Q: The target is a VOC domain-containing protein: MLDAPHPAELARFYAGMLGWQVVETEGEDEWAETRPAVGTNGIAFQREPDYRAPTWPDATVPQQSHLDFGVDDLEQAEAHAIALGARKTGLPDPASPAGVRDSFRVYRDPVGHPFCLVRRRAS
The starting minibinder is: GFSFEIDEDGYKYYRTPDAYWVVDGDKVKTVTVLLDDDGNYAVNTNVYDKKTKELENESEIMSRDELEQFIDDFLKKNPDALEPDYSIRIKIQ

Backbone model:
């Protein structure tokens, strides 16, 4: 569950990225979920009127749930997410051991929640 | 069906087998394909508008032959379409 100022709007961002559907409450935009067309599991969003974006990695406003998305082509997945409104964080630091490995990269969604795109191992 | 894996750190995640996407001005079009338990394809088409934050979503169950025709038509209309493959990784704690 992630907090959002506008749950349905944030759900539509993730639905656009994942190719999923949106289910939302009628009326006041108190709750929304994005889920695949087949299946029962999704990502839920609830309205927070006093929403403050996480300041992670600084701890002043801590992150909530951290979503990881496994992708087969990180460069294409990054371009797709950015086209939808995600922003790069520059993490991990390219000079750090994690940045040199480049097995994942950290982004912010349109309301500032961090999420990762993670290179999947070839099956 | 819809598949997921548990990785070495105990995360569940979902894998989309095929996806195509293209940017058309303010719109991002994404087609995703999932194989269902009956051997049919759940095809989902999203058109997300970056300015309005609105999403148009269509979903259809297709046979393999219907899917092949649908993808051919999509790629003819969108020759610059790219193919990402996503999965979701959710902690099981």
């Amino acid at each position: 569950m992630l907090d959002a100022p506008h749950p349905a709007e944030l759900a539509r961002f993730y639905a656009g990225m994942l190719g999923w559907q949106v289910v939302e409450t009628e009326g006041e935009d108190e709750w929304a979920e994005t889920r695949p067309a087949v299946g029962t599991n999704g990502i839920a969003f609830q309205r927070e009127p006093d929403y403050r974006a996480p300041t992670w990695p600084d701890a002043t406003v801590p992150q909530q749930s951290h979503l990881d998305f496994g992708v087969d082509d990180l460069e294409q997945a990054e371009a797709h997410a950015i086209a939808l409104g995600a922003r790069k964080t520059g993490l991990p630091d390219p000079a750090s051991p994690a940045g040199v490995r480049d097995s994942f990269r950290v982004y912010r969604d349109p309301v500032g929640h961090p999420f990762c795109l993670v290179r999947r191992r070839a099956s | 069906g819809f598949s997921f894996e548990i990785d070495e750190d105990g995360y569940k995640y979902y894998r989309t087998p095929d996806a195509y996407w293209v940017v058309d001005g303010d719109k991002v079009k994404t087609v995703t394909v999932l194989l269902d338990d009956d051997g049919n394809y759940a095809v989902n088409t999203n058109v997300y508008d970056k300015k309005t934050k609105e999403l148009e979503n269509e979903s259809e169950i297709m046979s393999r032959d219907e899917l092949e025709q649908f993808i051919d038509d999509f790629l003819k209309k969108n020759p610059d379409a790219l193919e990402p493959d996503y999965s979701i990784r959710i902690k099981i704690q």

A: All structures and outcomes here are computed predictions, not experimental measurements.

Q: The first mutant is Y48→F. This binder strand tyrosine rests against target R12, F13 and L84. Could the mutation weaken the interaction?

A: Yes, it is predicted to. Phenylalanine keeps R12 and L84 but loses F13, so the hydroxyl may help seat the ring. Only predicted gains are carried forward, so the starting design remains the incumbent.

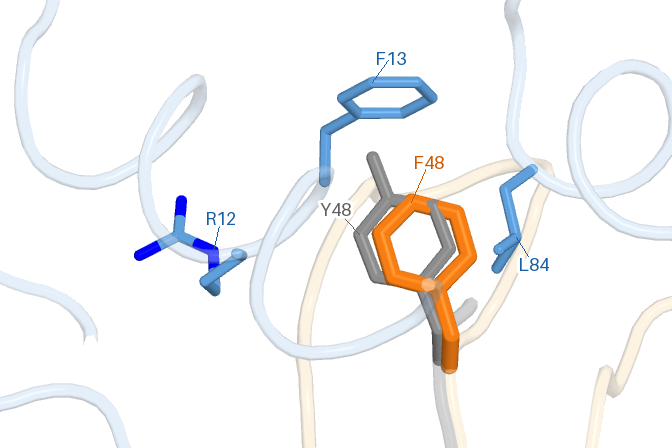
Y48→F beside target R12, F13 and L84, with the old side chain gray, the new one orange and target residues blue. Here and below, any dashes link polar atoms that lie close in one sampled model; only those that persist from model to model count as bonds in the text.

Q: In the binder's strands, A19 has no steady contact and R89 grazes target D68 and V118. Does A19→I/R89→Y favour binding or disfavour it?

A: The prediction favours it, making this the incumbent. I19 brushes target M17 and H80. Y89 lies against target G70, D72 and R120, pairing backbones with G70. Removing a positive charge near R120 might help, but neither mutation can be credited alone.

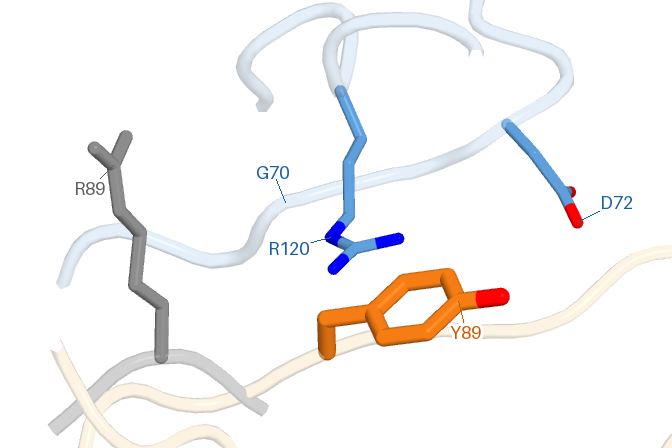
R89→Y near target G70, D72 and R120, with the old binder laid onto the new pose.

Q: Binder I19 brushes target M17 and H80, and strand residue N57 skims target W20 and Q21. Claim: I19→F/N57→D and the incumbent bind about equally. True or false?

A: False; the mutant is expected to bind worse. F19 meets target L18 and H80, and D57 meets Q21, but binder Y86 loses its packing against H80. The bulkier ring may crowd that neighbour.

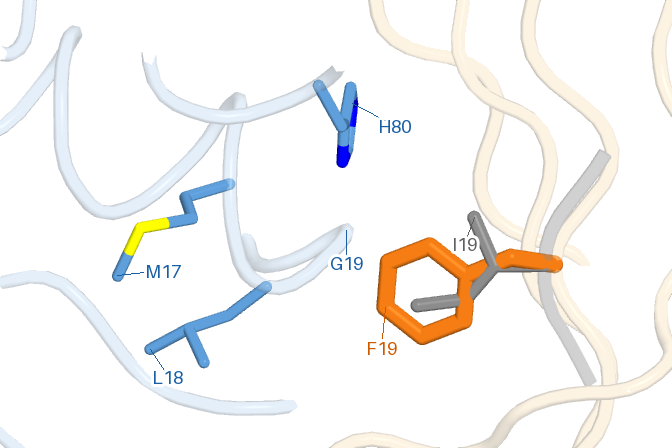
I19→F with target M17, L18, G19 and H80.

Q: Binder W21, on a strand, covers target Q76, A79 and H80 and hydrogen-bonds to Q76. Could W21→L weaken the interaction?

A: Yes, and the predicted loss is large. Leucine reaches only H80, and binder P84's backbone bond to Q76 also disappears. This target helix seems to need a broader side chain.

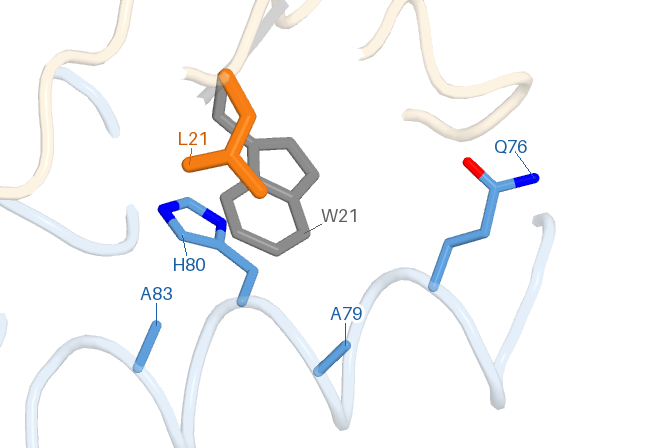
W21→L facing target Q76, A79, H80 and A83.

Q: Does W21→F, at that same helix contact, favour binding or disfavour it?

A: It disfavours predicted binding, though less than leucine. Phenylalanine retains target A79 and H80 but misses Q76, probably because it lacks tryptophan's reach and ring NH.

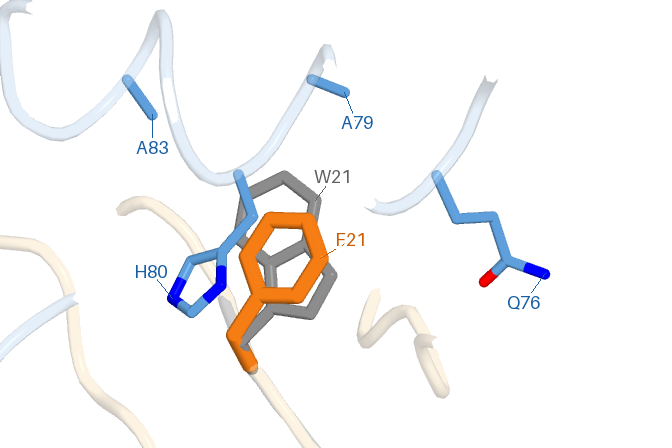
W21→F facing target Q76, A79, H80 and A83.

Q: Back to binder Y48, against target R12, F13 and L84. Claim: Y48→Q binds about as well as the incumbent. True or false?

A: False; it is modelled to bind far worse. Glutamine touches L84 and hydrogen-bonds to R12's backbone, but stops packing against R12 and F13. That bond apparently cannot replace an aromatic face.

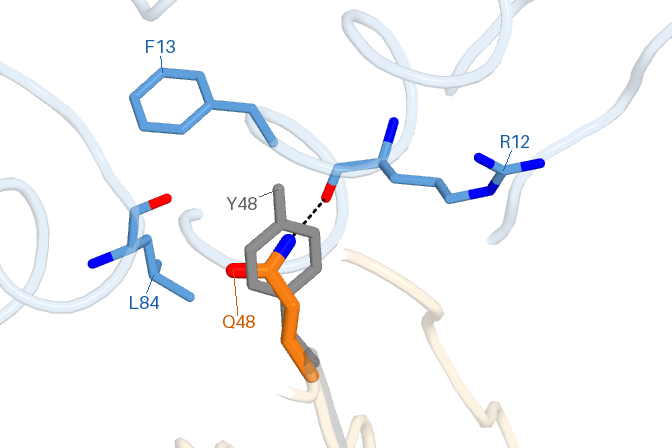
Y48→Q beside target R12, F13 and L84.

Q: W21→R/Y86→V replaces the tryptophan over the helix and a binder strand tyrosine that touches target Q76, A77 and H80, hydrogen-bonding to H80. Could it weaken the interaction?

A: Yes, the prediction is weaker. R21 keeps only H80, while V86 keeps Q76 and A77 but loses H80. Binder T30's bond to H80 goes too, so both mutations may loosen the grip on this helix.

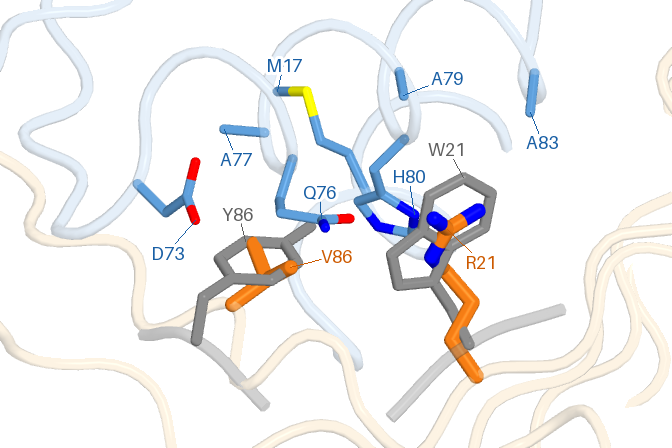
W21→R/Y86→V near target Q76, A77, A79 and H80.

Q: Binder T32, on a strand, touches target G19, and Y89 lies against target G70, D72 and R120. Does T32→G/Y89→R favour binding or disfavour it?

A: It favours predicted binding and becomes the incumbent. G32 hardly meets G19. The restored R89 keeps the backbone pairing with G70, despite a like charge near R120, so tyrosine is dispensable there. Binder F2 gains target A37 and T40, and binder Y11 gains D68. Removing threonine's side chain may let the sheet settle differently, but the mutations' effects are inseparable.

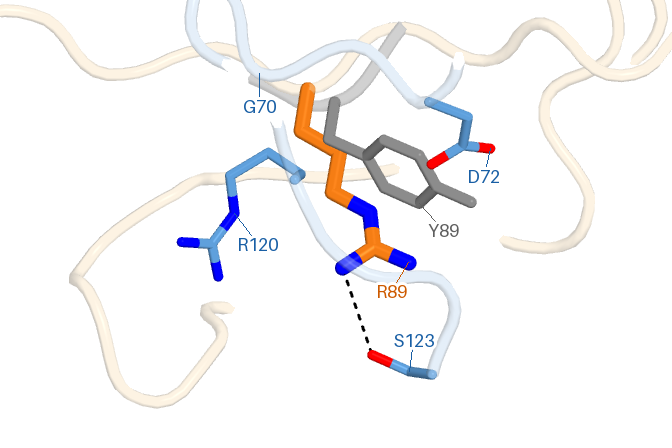
Y89→R near target G70, D72, R120 and S123.

Q: Binder Y11, on a strand, touches target D68, and W21 still spans Q76, A79 and H80. Claim: Y11→H/W21→L and the incumbent bind about equally. True or false?

A: False; predicted binding is far worse. H11 has no steady partner, and L21 holds only H80. W21→L was very costly alone, so it could explain this.

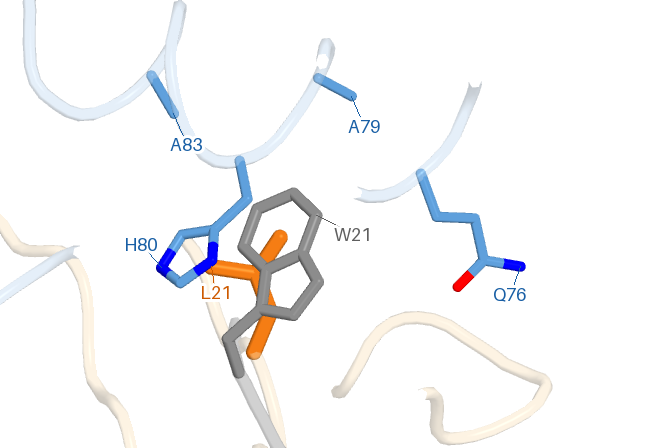
W21→L against target Q76, A79, H80 and A83.

Q: Binder strand residue K12 grazes target N41, and Y48 now touches target R12 and L84. Could K12→Y/Y48→M weaken the interaction?

A: Yes, severely, according to the prediction. Y12 finds no steady contact, and M48 keeps both partners, so the local contacts explain little. Flexible methionine may support them less well than a ring. Elsewhere, binder N44 loses its bond to target Q21.

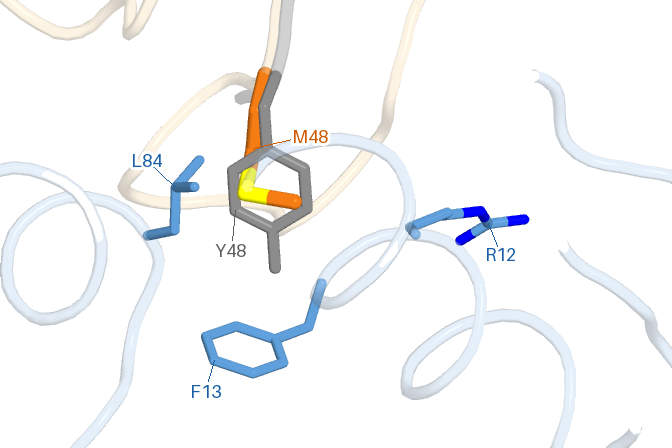
Y48→M beside target R12, F13 and L84.

Q: W21→H/I90→Y changes the helix-covering tryptophan and a binder strand isoleucine nestled against target L18, W20 and F69. Does it favour binding or disfavour it?

A: Disfavours it, as modelled. H21 keeps only H80, and Y90 keeps W20 and F69 but loses L18. The smaller ring at 21 is a likely cause, which leaves tyrosine's own effect uncertain.

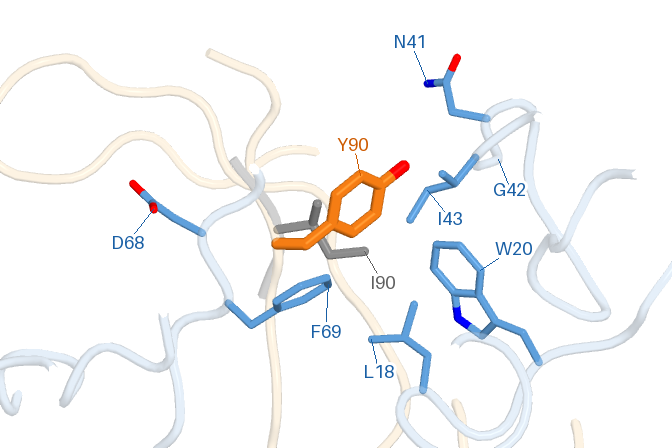
I90→Y among target L18, W20, I43 and F69.

Q: Binder D85 sits in a loop, just brushing target D72 and D73. Claim: D85→P and the incumbent bind about equally. True or false?

A: False; the mutant is predicted to bind better and becomes the incumbent. Proline only grazes target Q76, but its binder neighbours recover contacts: P84's backbone with Q76, Y86 with H80, and I88 with V71. It probably stiffens the loop while removing a negative charge near the target's aspartates.

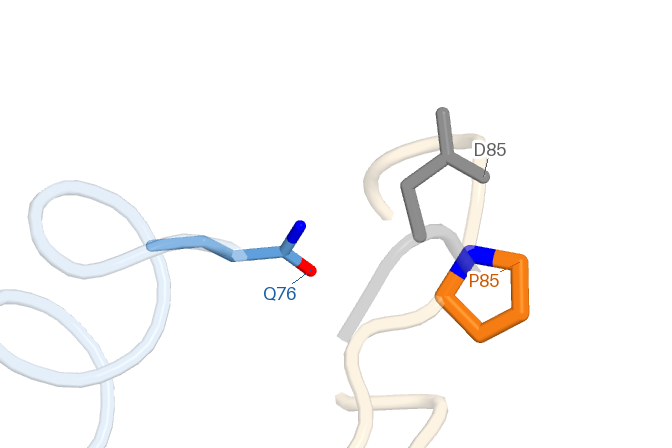
D85→P near target Q76, with the old binder laid onto the new pose.

Q: Binder loop residue E8 has no steady contact, while strand residue N46 hydrogen-bonds to the backbone of target A15 and W20. Could E8→Q/N46→Y weaken the interaction?

A: Yes, weaker binding is expected. Q8 stays unengaged. Y46 lies over A15, G19 and W20 and keeps the W20 bond, but the A15 bond goes, as do binder N44's bonds to target Q21 and P36. The ring seems too bulky for this polar network.

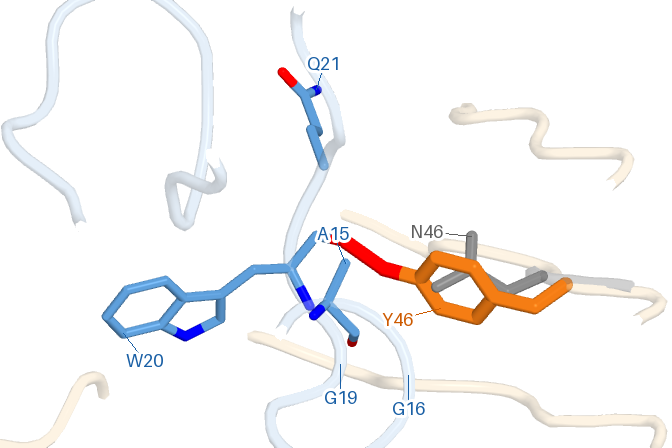
N46→Y near target A15, G19, W20 and Q21.

Q: Binder W21 still covers the helix, and I90 now touches target W20, I43 and F69. Does W21→N/I90→E favour binding or disfavour it?

A: It strongly disfavours predicted binding, and the pose shifts. N21 keeps only H80, and E90 has no steady contact. Shrinking the ring and bringing a charge to a hydrophobic patch plausibly both hurt, despite a new salt bridge from binder E8 to target R121.

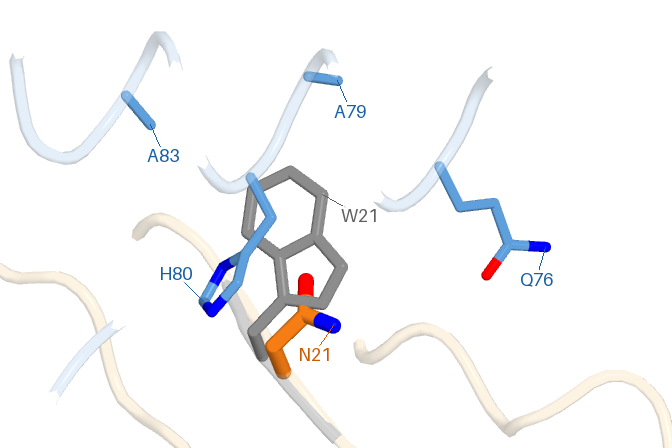
W21→N facing target Q76, A79, H80 and A83.

Q: In the binder's loop, L82 leans on target Q76 and P85 grazes it. Claim: L82→I/P85→S binds about as well as the incumbent. True or false?

A: False; it is computed to bind worse. Both replacements meet Q76 much as before, but binder Y86 loses target V71. Serine adds no charge, which hints that proline's rigidity matters, although isoleucine could also contribute.

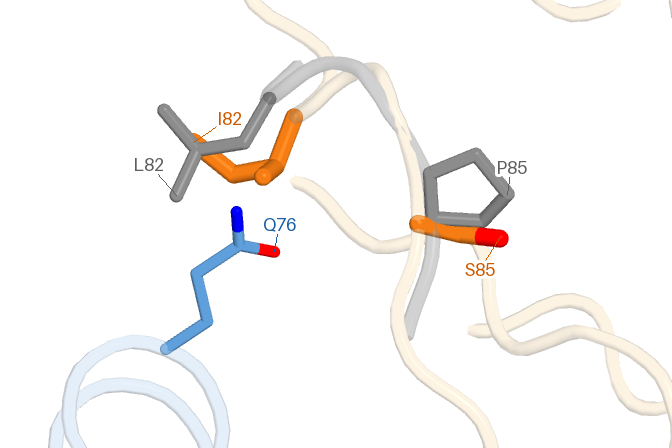
L82→I/P85→S beside target Q76.

Q: Binder P84's backbone bonds to target Q76. Y86 touches target V71, Q76, A77 and H80, hydrogen-bonding to H80. Could P84→L/Y86→F weaken the interaction?

A: Yes, that is the prediction. L84 of the binder keeps the backbone bond and rests on Q76 and A77, but F86 retains only V71. Binder S87 also loses backbone pairing with target D72. A looser loop, the missing hydroxyl or both may be responsible.

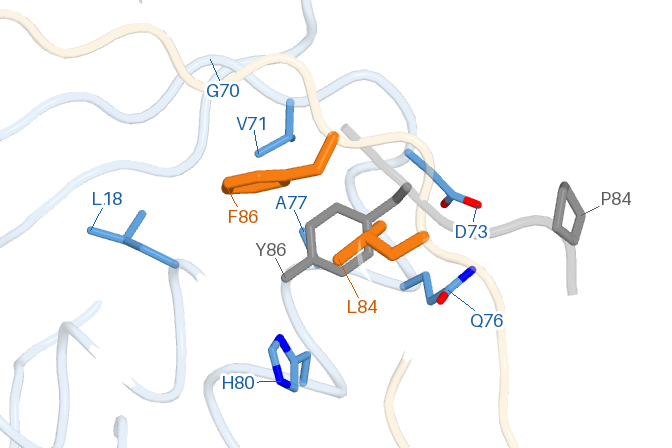
P84→L/Y86→F near target V71, Q76, A77 and H80.

Q: Binder E8 has no steady partner, and strand residue S87 bonds to target D72 through its backbone. Does E8→Q/S87→D favour binding or disfavour it?

A: Neither, the prediction suggests, so the incumbent stays. Q8 remains unengaged. D87 keeps the backbone bonds and forms a salt bridge with target R120, but sits near negatively charged D72. Attraction and repulsion may cancel.

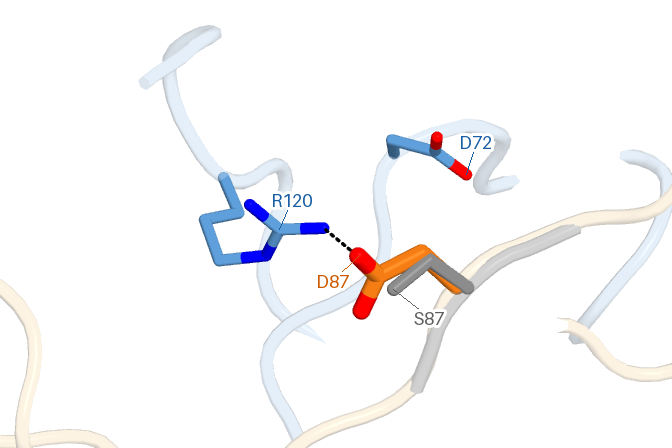
S87→D beside target D72 and R120.

Q: Binder loop residue K50 skims target A83, and Y86 spans target V71, Q76, A77 and H80. Claim: K50→A/Y86→L and the incumbent bind about equally. True or false?

A: False; predicted binding is worse. A50 still skims A83, while L86 keeps only A77 and cannot hydrogen-bond to H80 through its side chain. Losing tyrosine is the likelier cause.

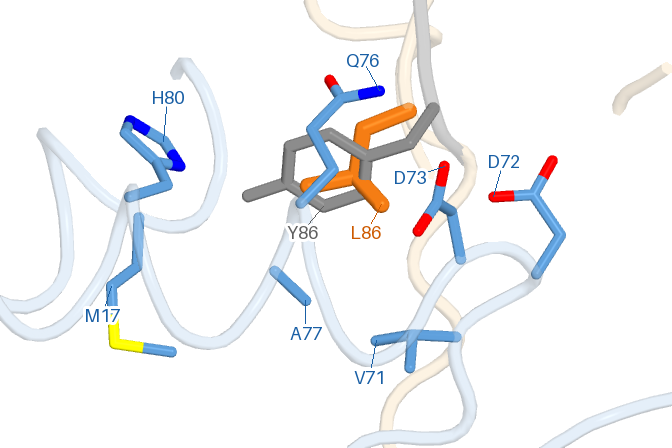
Y86→L near target V71, Q76, A77 and H80.

Q: Binder W21 and Y86 both lie on the target helix, bonding to Q76 and H80 respectively. Could W21→F/Y86→F weaken the interaction?

A: Yes, it is predicted to. F21 touches A79 and H80, and F86 touches Q76, A77 and H80, but neither ring can hydrogen-bond. Aromatic packing alone seems insufficient, though W21→F was already costly by itself.

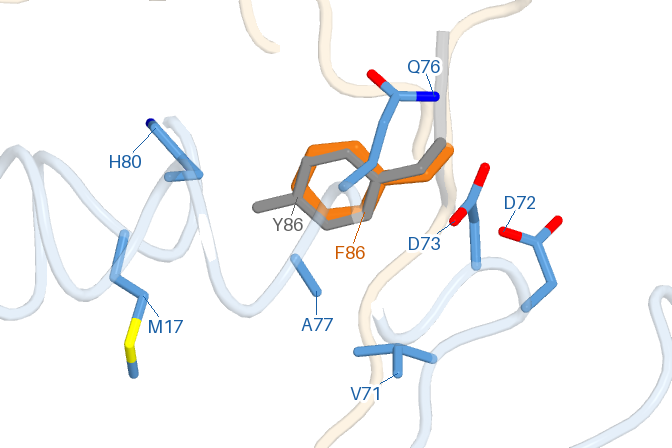
Y86→F near target V71, Q76, A77 and H80.

Q: Which design is best overall?

A: The one carrying A19→I, T32→G and D85→P, with position 89 back to arginine. It is predicted to bind far better than the start, with a confidently modelled interface.
Its sequence is: GFSFEIDEDGYKYYRTPDIYWVVDGDKVKTVGVLLDDDGNYAVNTNVYDKKTKELENESEIMSRDELEQFIDDFLKKNPDALEPPYSIRIKIQ

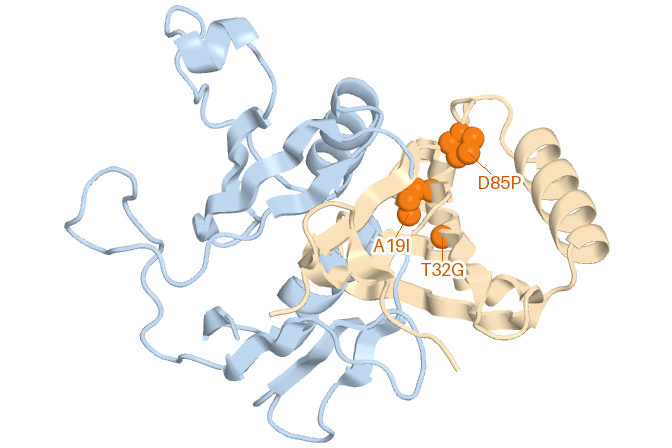
The final complex, with the target pale blue, the binder pale orange and side chains that differ from the start as orange spheres.

Q: What does this target want from a binder?

A: The predictions favour large aromatics that can hydrogen-bond along the target's Q76–H80 helix: binder W21 bonding to Q76 and Y86 to H80, supported by T30. They also favour binder Y48 against target R12 and L84. Every mutant replacing W21, Y48 or Y86 fares worse, though Y86 never changes alone.

Near the target's A15–Q21 stretch, they favour compact polar side chains, binder N44 and N46. Binder S87 and R89 pair backbones with target D72 and G70, while hydrophobic I88 and I90 cover the patch around target F69. Proline suits binder position 85, and I19 and G32 belong to improved designs without being individually established.

The predictions argue against smaller or non-aromatic replacements for those key rings and, less certainly, against extra bulk at binder positions 19 and 46 or negative charge at 85 and 90.